How can a binder grip a surface that mixes greasy helical patches with hydroxyl groups and charged side chains? Burying hydrocarbon is favorable, but every polar group stripped of water needs a new partner. That was the problem posed by a DUF6957 domain-containing protein from Pseudomonas.

The target sequence was: MYCQRLFEWNSKKSKQPTSSSPPLESHALDLEKTQEALIHIAQTRFPNKGFCIVQQWTIVRGIASDADLTKIHVHGHLSLFVFAEKVILDSRGRFDYGNWVRSAMAISFQDGFLFETKNTVYVLAGDGDEKSASLAAILSLYQ

The starting binder, a nanobody, was: QVQLVESGGGLVQPGRSLRLSCAASGYTSDFFVMAWYRQAPGKQRELVASILKLGGTDYADSVKGRFTISRDNGKNTVYLQMNSLKPEDTAVYYCNVLDPDYWGQGTQVTVSS

A model of the two together, with the target as the first chain:
Amino acid sequence: MYCQRLFEWNSKKSKQPTSSSPPLESHALDLEKTQEALIHIAQTRFPNKGFCIVQQWTIVRGIASDADLTKIHVHGHLSLFVFAEKVILDSRGRFDYGNWVRSAMAISFQDGFLFETKNTVYVLAGDGDEKSASLAAILSLYQ
Amino acid sequence: QVQLVESGGGLVQPGRSLRLSCAASGYTSDFFVMAWYRQAPGKQRELVASILKLGGTDYADSVKGRFTISRDNGKNTVYLQMNSLKPEDTAVYYCNVLDPDYWGQGTQVTVSS
Repeated sequence: MYCQRLFEWNSKKSKQPTSSSPPLESHALDLEKTQEALIHIAQTRFPNKGFCIVQQWTIVRGIASDADLTKIHVHGHLSLFVFAEKVILDSRGRFDYGNWVRSAMAISFQDGFLFETKNTVYVLAGDGDEKSASLAAILSLYQ
Repeated sequence: QVQLVESGGGLVQPGRSLRLSCAASGYTSDFFVMAWYRQAPGKQRELVASILKLGGTDYADSVKGRFTISRDNGKNTVYLQMNSLKPEDTAVYYCNVLDPDYWGQGTQVTVSS
């Protein structure tokens, strides 16, 4: 059973300027029944992977040397992480409502809201932020 | 589902060495990033060292040159070699993997004369 306020959030946040590449944009679906739609999308697009719907999220681009970025990409990863202050629903019961989460390194990021790691697709609801940080700083971002 | 088991802590005199190990037990995924953290009494947990599957490493300034992180990818095990231990290294040491963000129970390291 899902809380009604989870479907009705709204949403302008300031974008963070970055150099060189366009910022990742939040395109979370803004539907009256957004949670049901997000569940359906995650299950359809990633039928063999657990999903975690989150709010108050930040995409963090991991800054690394060119050599390390090449190794990351060769091993099928993007140097991207997501932090979220509020879990809405985790399909595998690993997190309770309202927990915060730090993801593993991404293997894909689709449509601006489907953040895939090896074990989880994080479904980014509402607006969020983008930042860059070193990999050490990302691992040090702890509540 | 995933269990992280730290071992190798103990009480040692300053200047001595310890080697910590952390192995996944039960079902485990192949983890791209593994890390060691520590928490001293009354302080926040801090990152000590991290290692990528590829061997890229990073260290806190306070341990550089004294600690070495390594991993055995075949065993999903991460190690921390701690040389030239100081009383300020006294802490509970935790290994960590991501997705989810999971922590072991920790192993106590005490450096005291």

None of these binders was made or assayed; structures and outcomes alike were computed. Numbering ran sequentially along each chain, with no antibody scheme. Each variant was built on and compared with the baseline, the best design so far.

We begin in the binder's CDR3 loop with D99N. The aspartate hydrogen-bonded to the target's T117, N119, T120 and Y122 and rested against A104. In this variant, the binder's predicted hold on the target was far weaker, and no reliable binding geometry emerged. Asparagine kept the shape but lost the charge and traded an acceptor for a donor, which probably suited those hydroxyls poorly.

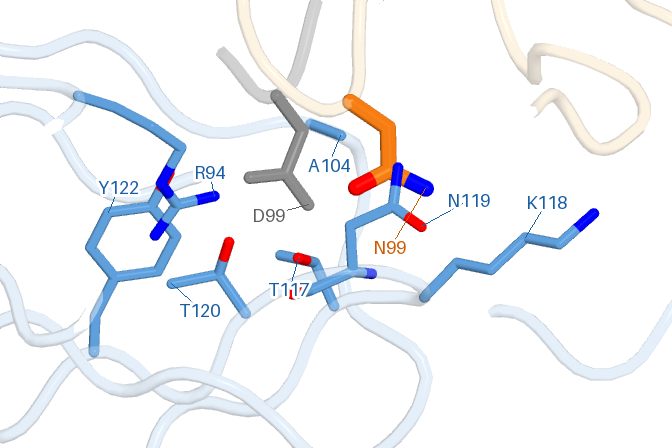
D99N overlaid on the baseline pose near target T117, T120 and Y122, with the old side chain gray, the new one orange and target residues blue. Throughout, dashed lines are the polar contacts of just the one model drawn; the text goes by what most predictions agree on, which may be fewer bonds.

D99H offered that same polar cluster an imidazole ring. Predicted recognition of the target was far poorer, and the binder could not be placed with confidence. A larger, mostly neutral ring presumably could not reproduce the carboxylate's hydrogen bonds.

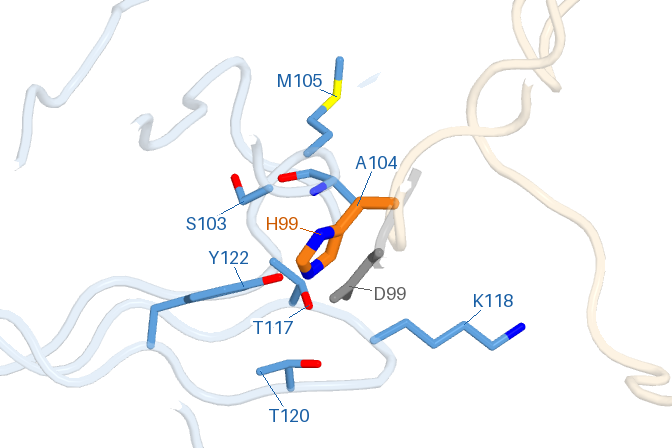
D99H overlaid on the baseline pose near target A104, T117 and Y122.

Next came F32Y+D58S+L98F. In CDR1, F32 lay against the target's I72, H75, H77 and M105; D58 in CDR2 grazed target A136; and L98 in CDR3 met target R102 and A104. Computed binding was much lower, with no dependable pose. Added bulk at 32 or 98 may have crowded the interface, but no mutation could be singled out.

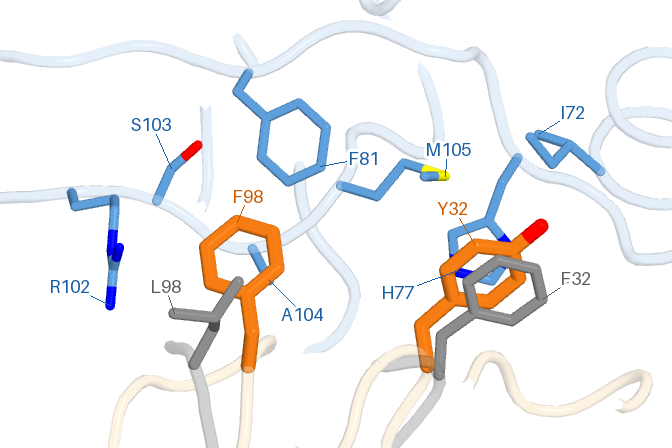
F32Y and L98F overlaid on the baseline pose near target I72, R102 and M105.

P100Y replaced a CDR3 proline that leaned on the target's R94 and F95. The binder's modelled hold was far weaker, and its placement was uncertain. Proline restricts the backbone, so it may have kept the loop, and the neighboring D99, in position.

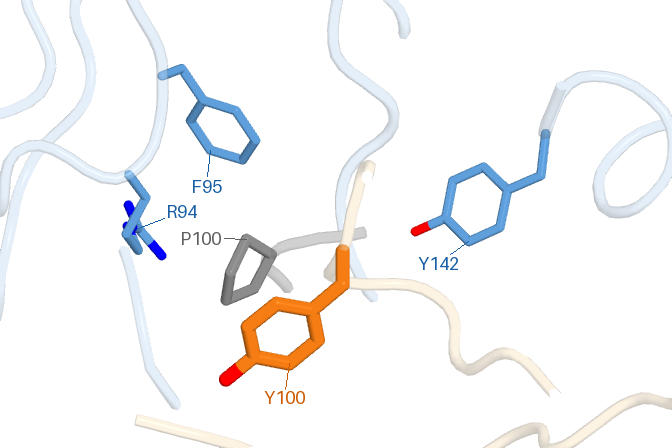
P100Y with target R94, F95 and Y142.

L54E put an acid in CDR2, where leucine had touched K71 and H75 on a target helix. Predicted recognition was better, and this became the baseline. The glutamate stayed against H75 and added a hydrogen bond to it. That bond may have helped, or this polar spot may simply have been a poor home for leucine.

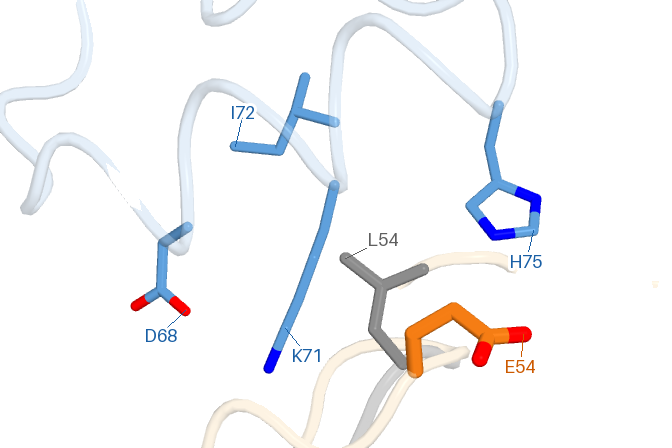
L54E with target K71 and H75.

D99Y returned to the aspartate, which now hydrogen-bonded to the target's T117 and the backbone of K118 and N119. For this mutation, expected binding was far lower, and no convincing complex formed. Tyrosine offered a hydroxyl, but its large neutral ring was probably no substitute for a compact anion.

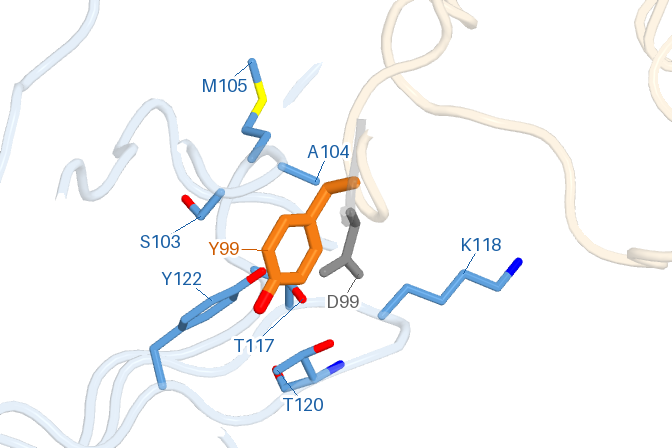
D99Y overlaid on the baseline pose near target T117, K118 and Y122.

T28H+L98W+P100Y introduced three aromatic rings. T28 in CDR1 had brushed the target's N119, while L98 and P100 sat against target A104 and F95, respectively. The predicted hold was far weaker, leaving no trustworthy contacts to read. P100Y had been damaging alone and could account for this, so the other two mutations could not be judged.

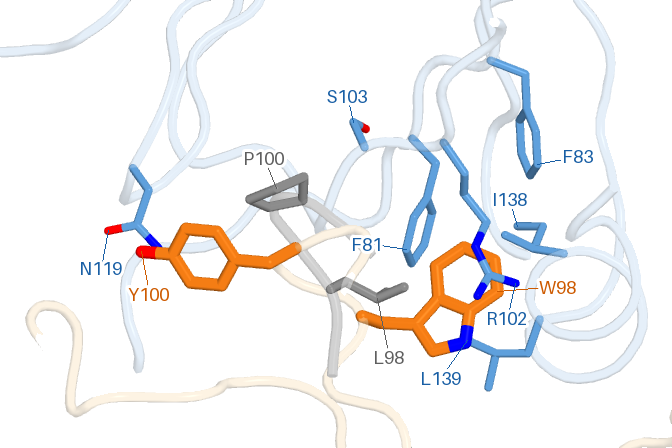
L98W and P100Y overlaid on the baseline pose near target F81, R102 and L139.

S50T+D99L+D101E altered a CDR2 serine that skimmed the target's L139, the hydrogen-bonding D99, and a CDR3 aspartate salt-bridged to target R102. Modelled recognition was much poorer, and the pose was unresolved. Leucine's side chain cannot hydrogen-bond, making D99L the likeliest cause, although the longer acid at 101 might also have contributed.

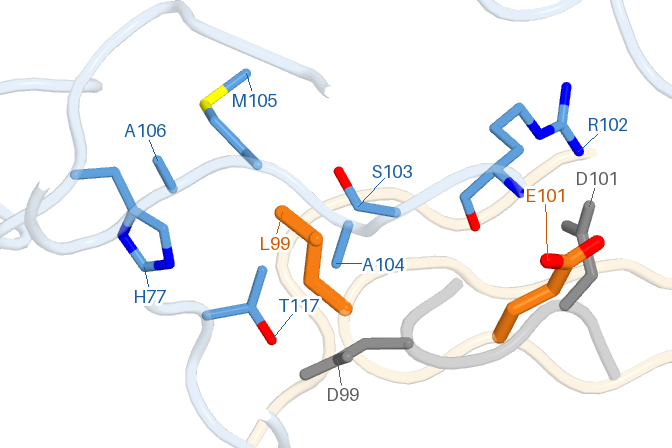
D99L and D101E overlaid on the baseline pose near target R102, A104 and T117.

T28L+L98R changed the threonine at the fringe of the target's N119 and the leucine on target A104. Predicted binding was far lower, without a reliable geometry. Arginine would have brought positive charge near the target's R102, a plausible penalty, though its effect was not separated from that of T28L.

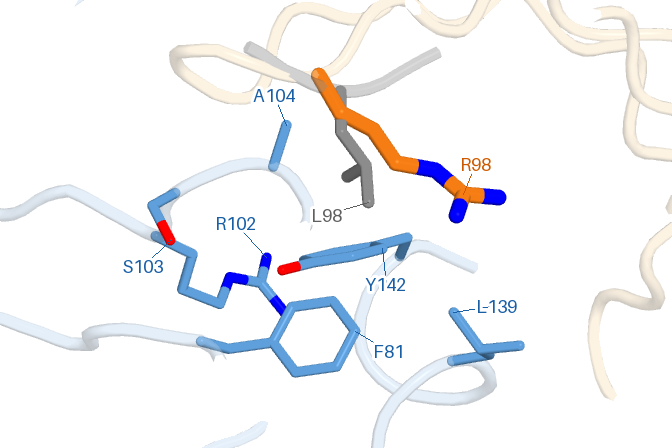
L98R with target F81, R102 and A104.

Now consider D30E+F32Y+D99N. D30 in CDR1 held the target's K118 through a salt bridge and a backbone hydrogen bond, F32 covered the patch around target H77 and M105, and D99 engaged its polar cluster. The computed hold was far weaker, and the new contacts could not be established. D99N alone had already caused a large loss and may have sufficed here.

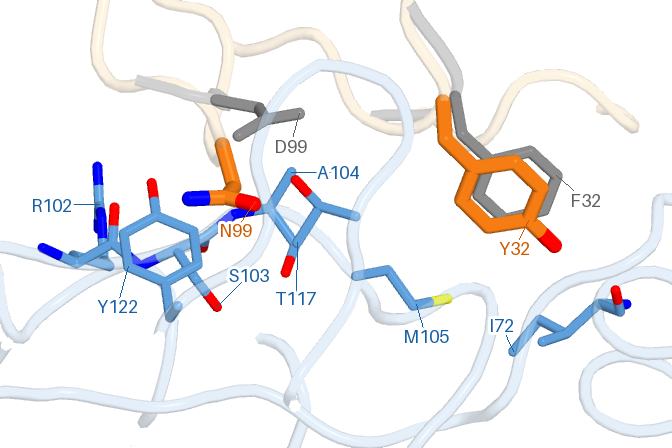
F32Y and D99N overlaid on the baseline pose near target I72, M105 and T117.

S50F+G56A enlarged two small CDR2 residues. The serine had scarcely reached the target's L139, and the glycine only grazed target D68 and K71. Predicted recognition was better, and both mutations joined L54E in the baseline. F50 spread across the target's L135, A136 and L139, whereas A56 merely brushed D68, and the binder's L52 lost its contact with that aspartate. Covering a hydrophobic helix face with a phenyl ring was a plausible source of the gain, though neither mutation was tried alone.

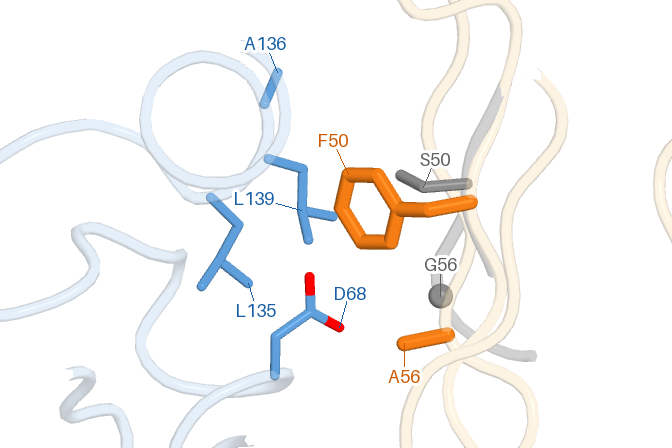
S50F+G56A with target D68, L135, A136 and L139.

D30R+V33I+D99S reversed the charge paired with the target's K118, enlarged a CDR1 valine resting on target L139, and shortened the residue bonded to target T117, T120 and Y122. Expected binding was much lower, and no pose could be trusted. Repulsion from the lysine and loss of the carboxylate at 99 were both reasonable explanations.

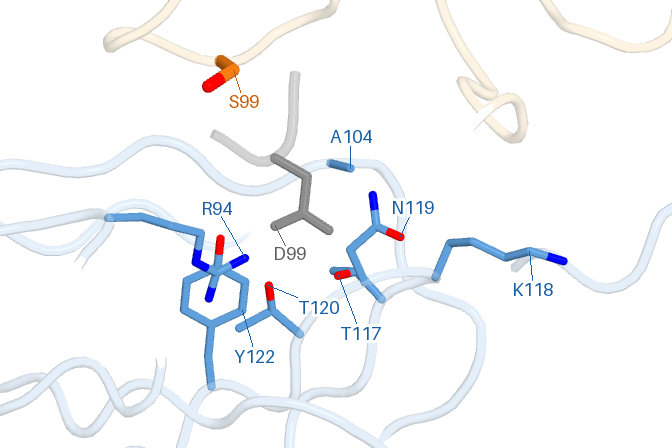
D99S overlaid on the baseline pose near target T117, T120 and Y122.

F32L exchanged one hydrophobic side chain for another, at a position now touching the target's H77 and M105. The binder's predicted hold was far weaker. Yet leucine touched the same residues, so the contacts did not explain the drop. Perhaps the broad, flat ring fitted that surface more closely than a branched chain could.

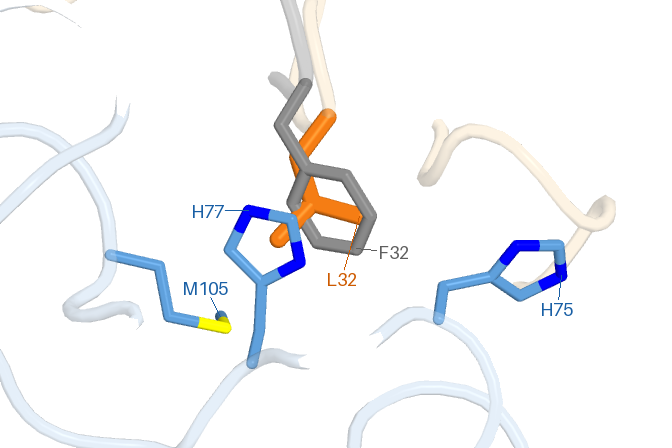
F32L with target H75, H77 and M105.

E54G removed the glutamate side chain, which in this baseline lay against the target's K71 and H75 without its earlier hydrogen bond. Modelled recognition was essentially intact, and the baseline was retained. Glycine hardly reached either residue, but the binder's K53 gained a contact with H75. The acid thus appeared dispensable here, suggesting that its earlier benefit came partly from removing leucine.

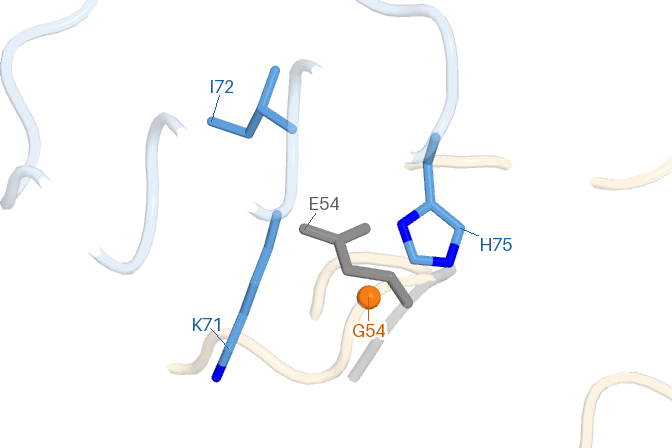
E54G with target K71, I72 and H75.

K53T+E54G+A56E combined that mutation with two nearby ones. In the baseline, K53 had no consistent partner, E54 met the target's K71 and H75, and A56 skimmed target D68. Predicted binding was higher, and all three were kept. T53 settled against H75, G54 made only glancing contact, and E56 lay against D68 and K71. Two acids so close should repel, but the target's lysine may have compensated. Since E54G alone had changed little, the gain probably involved K53T, A56E or both.

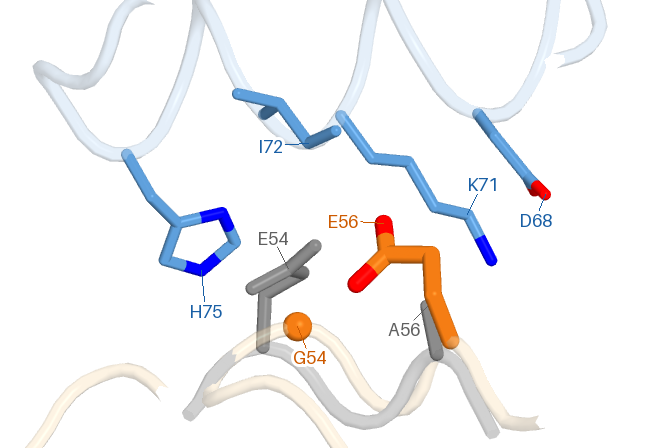
E54G and A56E with target D68, K71 and H75.

That variant was the best overall. It differed from the start by S50F+K53T+L54G+G56E, all in CDR2, and was predicted to bind far better, with a confidently modelled interface.

Its sequence was: QVQLVESGGGLVQPGRSLRLSCAASGYTSDFFVMAWYRQAPGKQRELVAFILTGGETDYADSVKGRFTISRDNGKNTVYLQMNSLKPEDTAVYYCNVLDPDYWGQGTQVTVSS

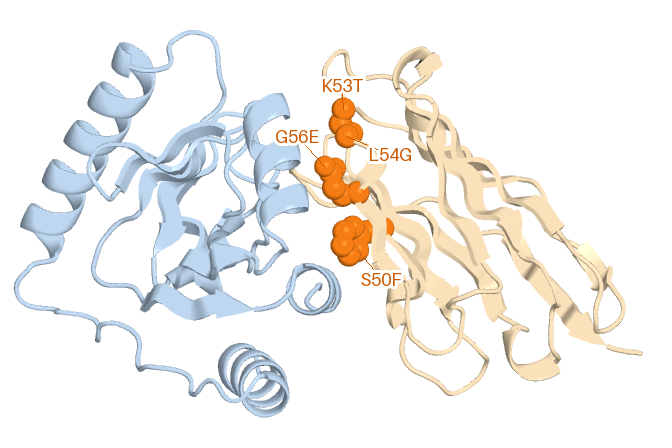
The final complex, with the target pale blue, the binder pale orange and side chains that differ from the start as orange spheres.

So what did this target want? The predictions favored aspartate at binder position 99, facing the hydroxyls of target T117, T120 and Y122; proline at 100, against target R94 and F95; and phenylalanine at 32, on target H77 and M105. The best design also kept L98 on target A104 and the salt bridge from D101 to target R102, though neither was mutated alone. Its framework contributed too, with Y37 hydrogen-bonding to target R102, and R45 and W103 meeting target Y142.

In CDR2, the predictions favored designs with phenylalanine at 50, joining the binder's V33 and L47 on the helix around target L139, and with small or polar residues at 53, 54 and 56, facing the helix around target K71 and H75. They argued against replacing D99, even with its amide, against leucine at 32 or 54, and against tyrosine at 100. Bulkier or positive residues at 98 also looked unfavorable, but that evidence came only from combined mutations.